# Designing a minibinder against ribosomal protein uS9

A phenylalanine sits on one helix of the target, bacterial small ribosomal subunit protein uS9, in a site that mixes hydrophobic side chains with arginines and lysines. A 74-residue minibinder meets this site with two helices. All structures and outcomes here are computed, so experiments might tell a different story.

Target sequence: MNTISGRRKEATAVVRLTKGTGVVTVNKKSIDEYFGRDVAKMIVRQPLVLTKNAEAYDVDAKVQGGGSFGQAGAIRLAISKALLEENPELRAELKKAGYLTRDSRVKERKKVGLKKARKSPQFSKR

Starting binder: MEELEEILEELYRIENEFAQILVELMEEVDKMGLSEEIAEKIRKIFVKLKRTFNKGHDKVSDEIEKMIEEEEEQ

Co-folded model of the target and the binder:
Amino acid sequence: MNTISGRRKEATAVVRLTKGTGVVTVNKKSIDEYFGRDVAKMIVRQPLVLTKNAEAYDVDAKVQGGGSFGQAGAIRLAISKALLEENPELRAELKKAGYLTRDSRVKERKKVGLKKARKSPQFSKR
Amino acid sequence: MEELEEILEELYRIENEFAQILVELMEEVDKMGLSEEIAEKIRKIFVKLKRTFNKGHDKVSDEIEKMIEEEEEQ
């Protein structure tokens, strides 16, 4: 299986899915050991639960940066992309749930770019 | 603090339930065998529903996450 990446806020995650029994490890620890908050664990499992694959794959995740919620979100995105690669039929479910996009984060970057565009006439002056 | 975490958990539970409902609705629409014109109109409505929900959910959940993380730094 290929490794698939995801990002949320300042966190970056890479995930590898393998056929298995539903074991989730994060940075060489079990998900329960790595994430102390139940909400963070729920976020990670959402795409697996939605697609009824919670016991079909083992997840090996590596994550860095950000806080625990950003890390959980980055892993969720990476798992969602990995599920899509494994089974393209899941595309509709994952897209409808919004687990394949970071729409609000992209929108914020666009606003920052507009502020720079307001300054850009000075830069683009040749 | 514990109340903020409970609210955040509920928001993510609601997100999961909303996602499940959207999937079920699209499955039912697919079973109807509608014309492509009508099916496309319905798909556009579902996209709007998803975007509207996600925008509100993400705005509120991001703010609560920030509040929890800021309290942990203090």

Replacements are always in the binder, and target residues are identified as such. Each candidate is made from, and compared with, the working design, the best one so far.

## V23I+N54H

How would you describe the impact of V23I+N54H on binding?

Negligible, the predictions suggest. On helix 1, V23 touches target E93, while the longer isoleucine also reaches target L50 and K96. On helix 2, N54 only grazes the target, whereas histidine hydrogen-bonds to the backbone of target A97. These additions bring no clear gain, and the starting design stays.

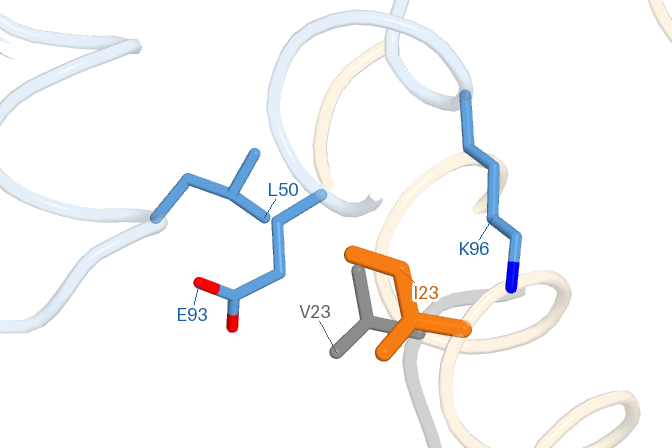
V23I near target L50, E93 and K96, with the old side chain gray, the new one orange and target residues blue. These views use one predicted model apiece and draw its polar contacts as dashes; the text follows the consensus of the predictions, so the two can differ.

## L8A

If L8A were built, would it beat the working design?

Probably not; it is predicted to fall short. L8, on helix 1, rests against target V39 and F69. With alanine, the binder cannot be placed reliably, probably because a methyl group is too small to fill that hydrophobic space.

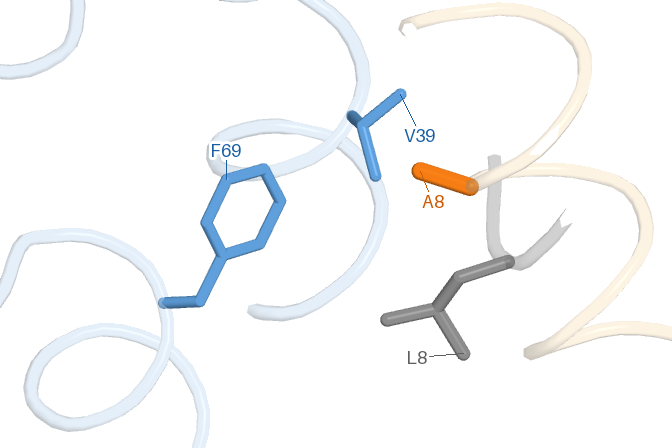
L8A with target V39 and F69.

## N16F+K59R

How does predicted affinity change with N16F+K59R?

It rises, and this becomes the working design. On helix 1, N16 skims target Q46 and Y99; phenylalanine settles against target Q46, V49 and L50. Position 59, on helix 2, makes no lasting contact either way. Covering hydrophobic surface plausibly explains the gain, though N16F is not tested alone. Meanwhile, E15 loses its hydrogen bond to target Q46, and L22 its contact with target K96.

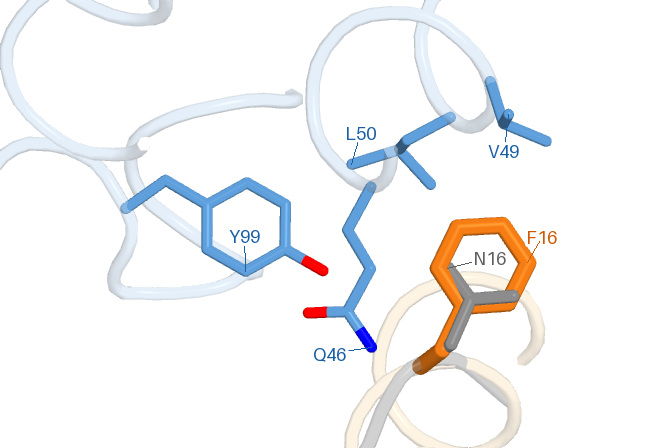
N16F with target Q46, V49, L50 and Y99.

## E9Y+N54H

What is the expected impact of E9Y+N54H on binding?

Positive, most likely, and both are carried forward. On helix 1, tyrosine keeps the glutamate's contacts with target V39 and M42 and adds target D38. H54 again bonds to the backbone of target A97. A ring may suit this partly hydrophobic patch better than a carboxylate, but the credit cannot be divided.

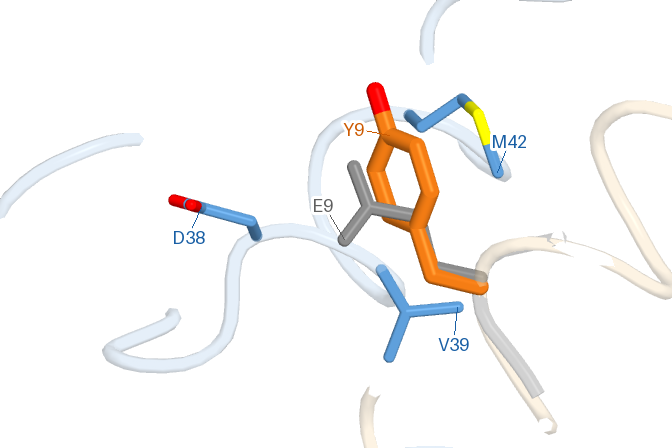
E9Y with target D38, V39 and M42.

## E69D

Would E69D outdo the working design?

Probably not; they are predicted to be even. Binder position 69, on helix 2, leans on target F69 as either glutamate or aspartate, so the extra length seems unnecessary.

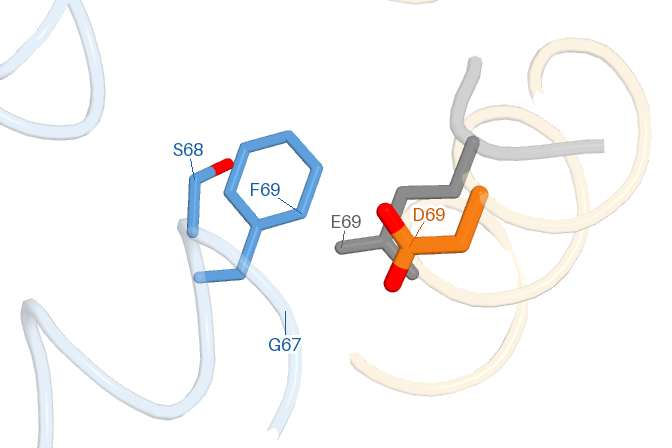
E69D with target G67, S68 and F69.

## E15I+F16I

What happens to predicted affinity with E15I+F16I?

It falls sharply, and no dependable binding arrangement emerges. On helix 1, these replacements remove E15's salt bridge to target R76 and the ring covering target Q46, V49 and L50. Either loss could contribute.

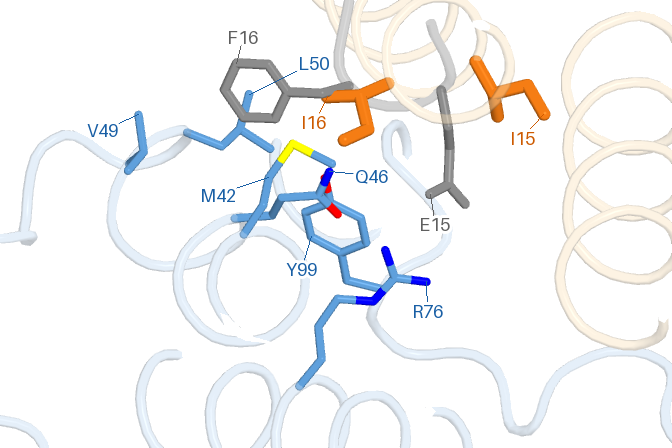
E15I+F16I laid onto the earlier design's pose, with target M42, Q46, V49, L50, R76 and Y99.

## E15M

How is E15M expected to affect binding?

Very negatively, and the binder's placement is again uncertain. F16 is intact here, so changing E15 is enough to do the damage. Methionine, like isoleucine, cannot pair with target R76, suggesting that this position needs its negative charge.

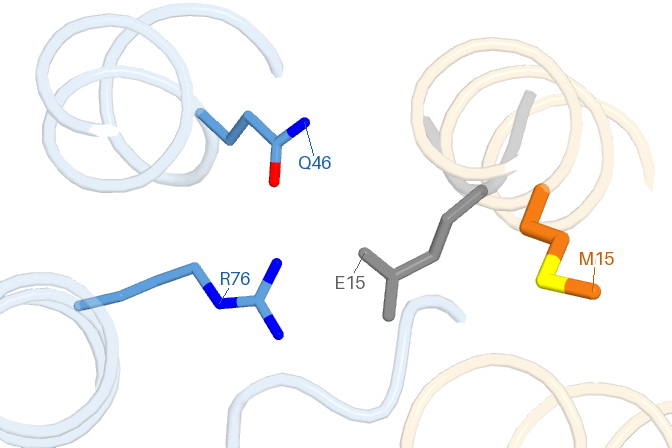
E15M laid onto the earlier design's pose, with target Q46 and R76.

## I68L+E72R

Assuming I68L+E72R were made, would it bind better?

Probably not; the prediction is a tie. Near the end of helix 2, leucine takes over isoleucine's contact with target F69. R72 gives up the salt bridge to target R37 and merely brushes it. That bridge appears dispensable, perhaps because it lies at the interface's edge.

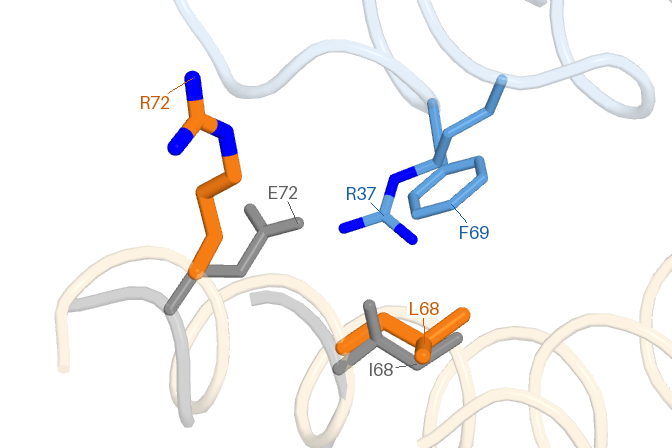
I68L+E72R with target R37 and F69, the old binder laid onto the new pose.

## K50E

Does K50E move predicted affinity?

It holds steady. On helix 2, K50 hydrogen-bonds to the backbone of target K95 and lies against target K96. Glutamate keeps only the latter contact, while H54 gains contact with target A97. Reversing the charge beside these lysines offers no evident advantage.

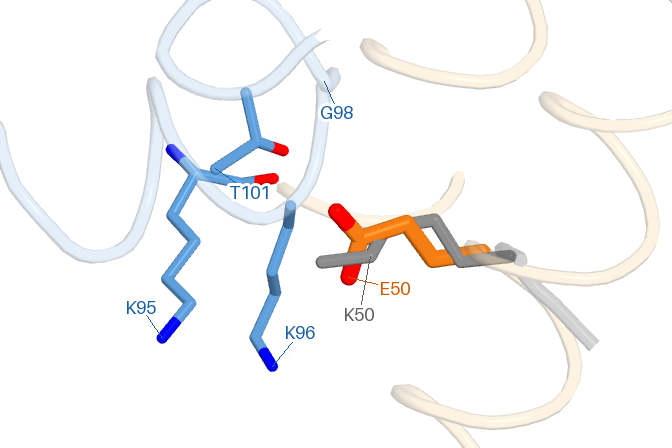
K50E with target K95, K96, G98 and T101.

## F16Q+E69M

What is the likely effect of F16Q+E69M on binding?

Negative, by prediction. Q16 still touches target Q46 but leaves target V49 and L50, while M69 maintains the contact with target F69. H54 loses its backbone hydrogen bond, and D58 gains a salt bridge to target R102. Lost hydrophobic coverage is a plausible cause, although neither replacement is isolated.

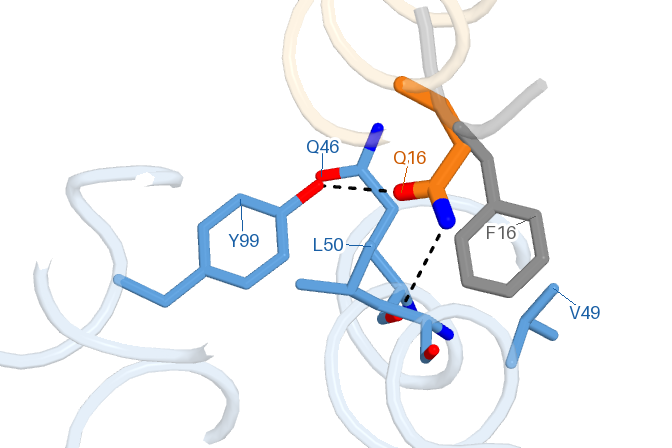
F16Q with target Q46, V49, L50 and Y99.

## V23I

Would V23I alone beat the working design?

Most likely yes, according to the prediction, and it is kept. Valine now touches target E93 and K96, and isoleucine's extra carbon extends the contact to target L50. The earlier V23I+N54H candidate was neutral; F16, now also against target L50, may make the extension more useful.

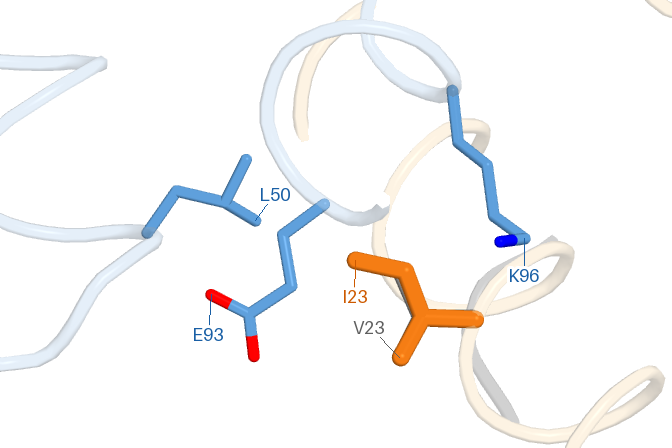
V23I with target L50, E93 and K96.

## Q20M+K50R

How does predicted affinity respond to Q20M+K50R?

It stays level. On helix 1, methionine only grazes target L50, as glutamine does. R50 reproduces lysine's bond to the backbone of target K95 and its contact with target K96, leaving the interface much the same.

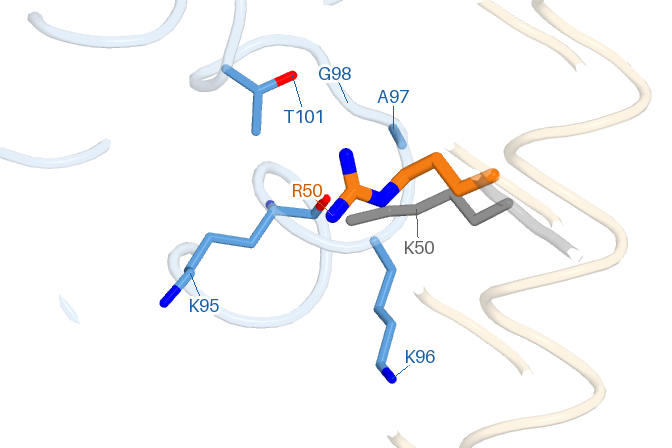
K50R with target K95, K96, A97, G98 and T101.

## K50R+I64L

What impact should K50R+I64L have on binding?

A negligible one, as modelled. This time R50 touches target K96 without bonding to target K95, again suggesting that the bond is optional. Position 64, on helix 2, stays clear of the target, and E27 comes near the like-charged target E93.

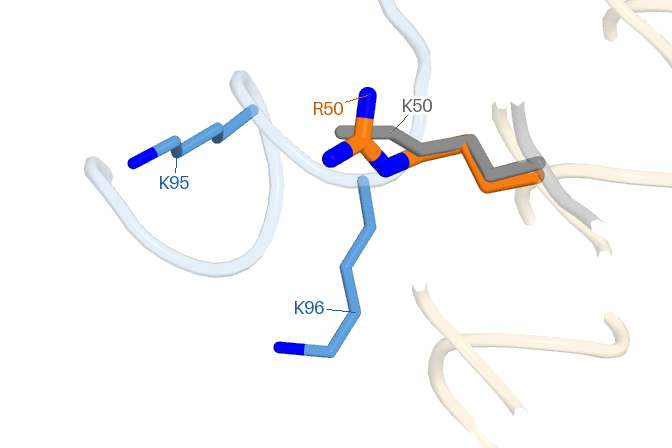
K50R with target K95 and K96.

## E5S+D62K

If built, would E5S+D62K surpass the working design?

Probably not; it is predicted to fall far short, with no trustworthy placement. E5, on helix 1, lies against target R37 and pairs with its charge, which serine cannot do. D62, on helix 2, forms salt bridges with target R8 and K9, which lysine would be expected to repel. The share of each replacement is unknown.

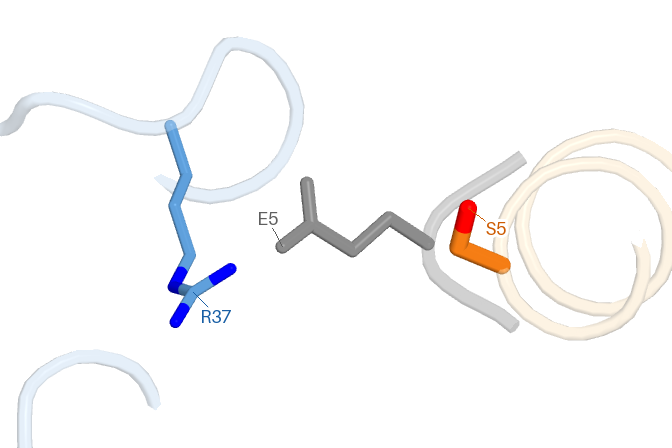
E5S laid onto the earlier design's pose, with target R37.

## K66D

What does K66D do to predicted affinity?

It leaves it about the same. On helix 2, K66 has no stable partner, whereas aspartate forms a salt bridge with target K9. D62 loses its own bridge to that lysine while still touching it, and E65 gains one to target R8. The pairings seem mostly to be reshuffled.

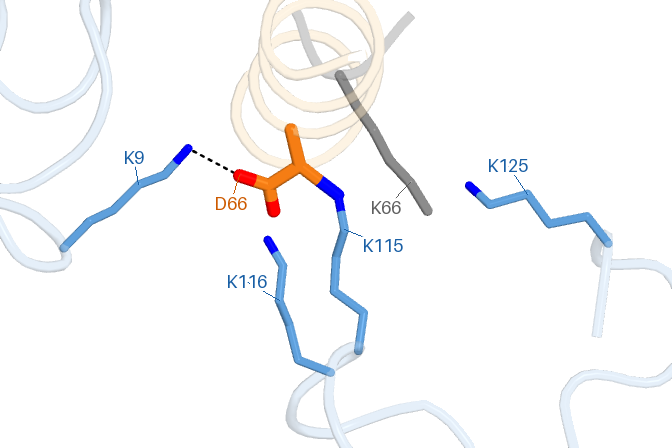
K66D with target K9, K115, K116 and K125.

## E63A

How would you describe the effect of E63A on binding?

Positive, in the prediction, so it joins the working design. Neither side chain at this helix 2 position engages the target consistently, and E69 loses a hydrogen bond to the backbone of target F69. The contacts do not explain the gain; alanine's preference for helices is one possibility.

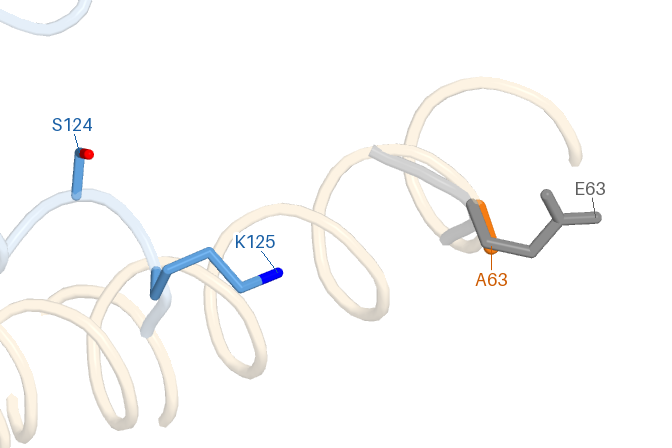
E63A with target S124 and K125.

## A19G+K50L

Would A19G+K50L bind better than the working design?

Probably not; it is predicted to be weaker. On helix 1, A19 fits against target A97, which glycine hardly reaches. L50 of the binder keeps contact with target K96 but cannot make lysine's hydrogen bond, and H54's bond disappears too. Since other changes at position 50 are tolerated, suspicion falls on glycine, which also tends to loosen helices, though it is not tested alone.

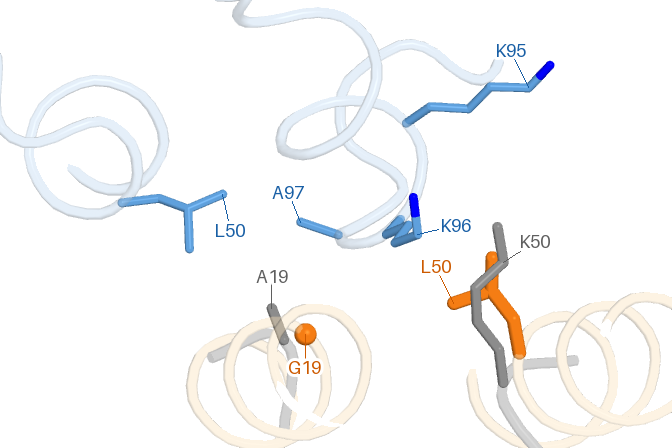
A19G+K50L with target L50, K95, K96 and A97.

## M26H

How does M26H change predicted affinity?

It holds steady. Methionine and histidine both lie against target K96, so this helix 1 position seems to accept a polar ring as readily as a hydrophobic chain.

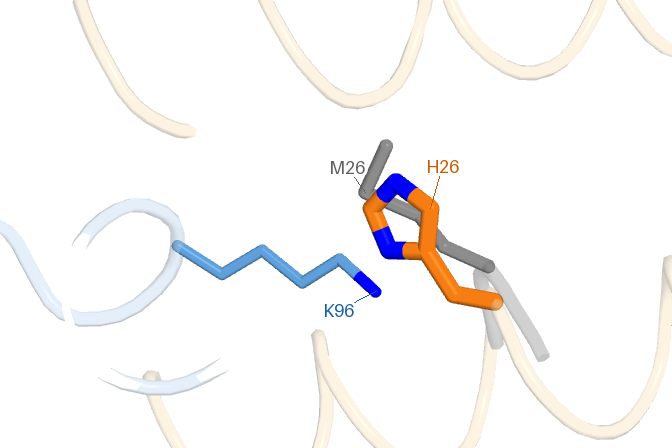
M26H with target K96.

## V47D+K50R

What is the expected impact of V47D+K50R on binding?

Negligible, most likely. Position 47, on helix 2, makes no persistent contact before or after. R50 stays against target K96 without the bond to target K95, while H54 adds contact with target A97.

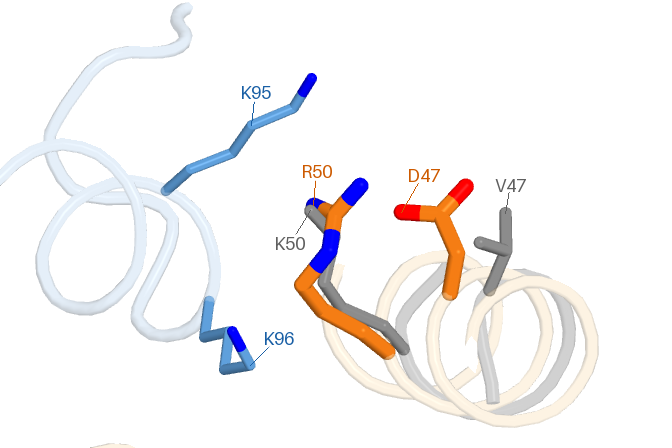
V47D+K50R with target K95 and K96.

## What does this target want from a binder?

The best design carries E9Y+N16F+V23I+N54H+K59R+E63A. It has a confidently modelled interface and is predicted to bind far better than the starting design.

Final binder: MEELEEILYELYRIEFEFAQILIELMEEVDKMGLSEEIAEKIRKIFVKLKRTFHKGHDRVSDAIEKMIEEEEEQ

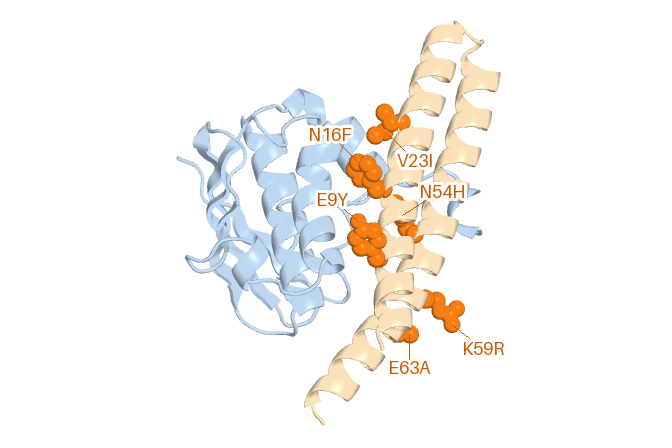
The final complex, with the target pale blue, the binder pale orange and side chains that differ from the start as orange spheres.

The predictions favor a hydrophobic stripe along helix 1: leucine at 8 against target V39 and F69, aromatic rings at 9 and 16 over target M42 and V49/L50 respectively, alanine at 19 against target A97, and isoleucine at 23 reaching target L50. Y12 also covers target V39 and I43, but is never varied.

They also favor acidic side chains facing the target's basic ones, most clearly E15 opposite target R76, and probably E5 opposite target R37 and D62 opposite target R8 and K9. Helix 2 does well with H54 bonding to the target backbone and alanine at 63, while positions 26, 50, 68, 69 and 72 show some tolerance.

The clearest things to avoid are shrinking L8 and making position 15 hydrophobic. On evidence from paired replacements only, the predictions also discourage losing the ring at 16, placing glycine at 19, and giving up the acids at 5 and 62 together.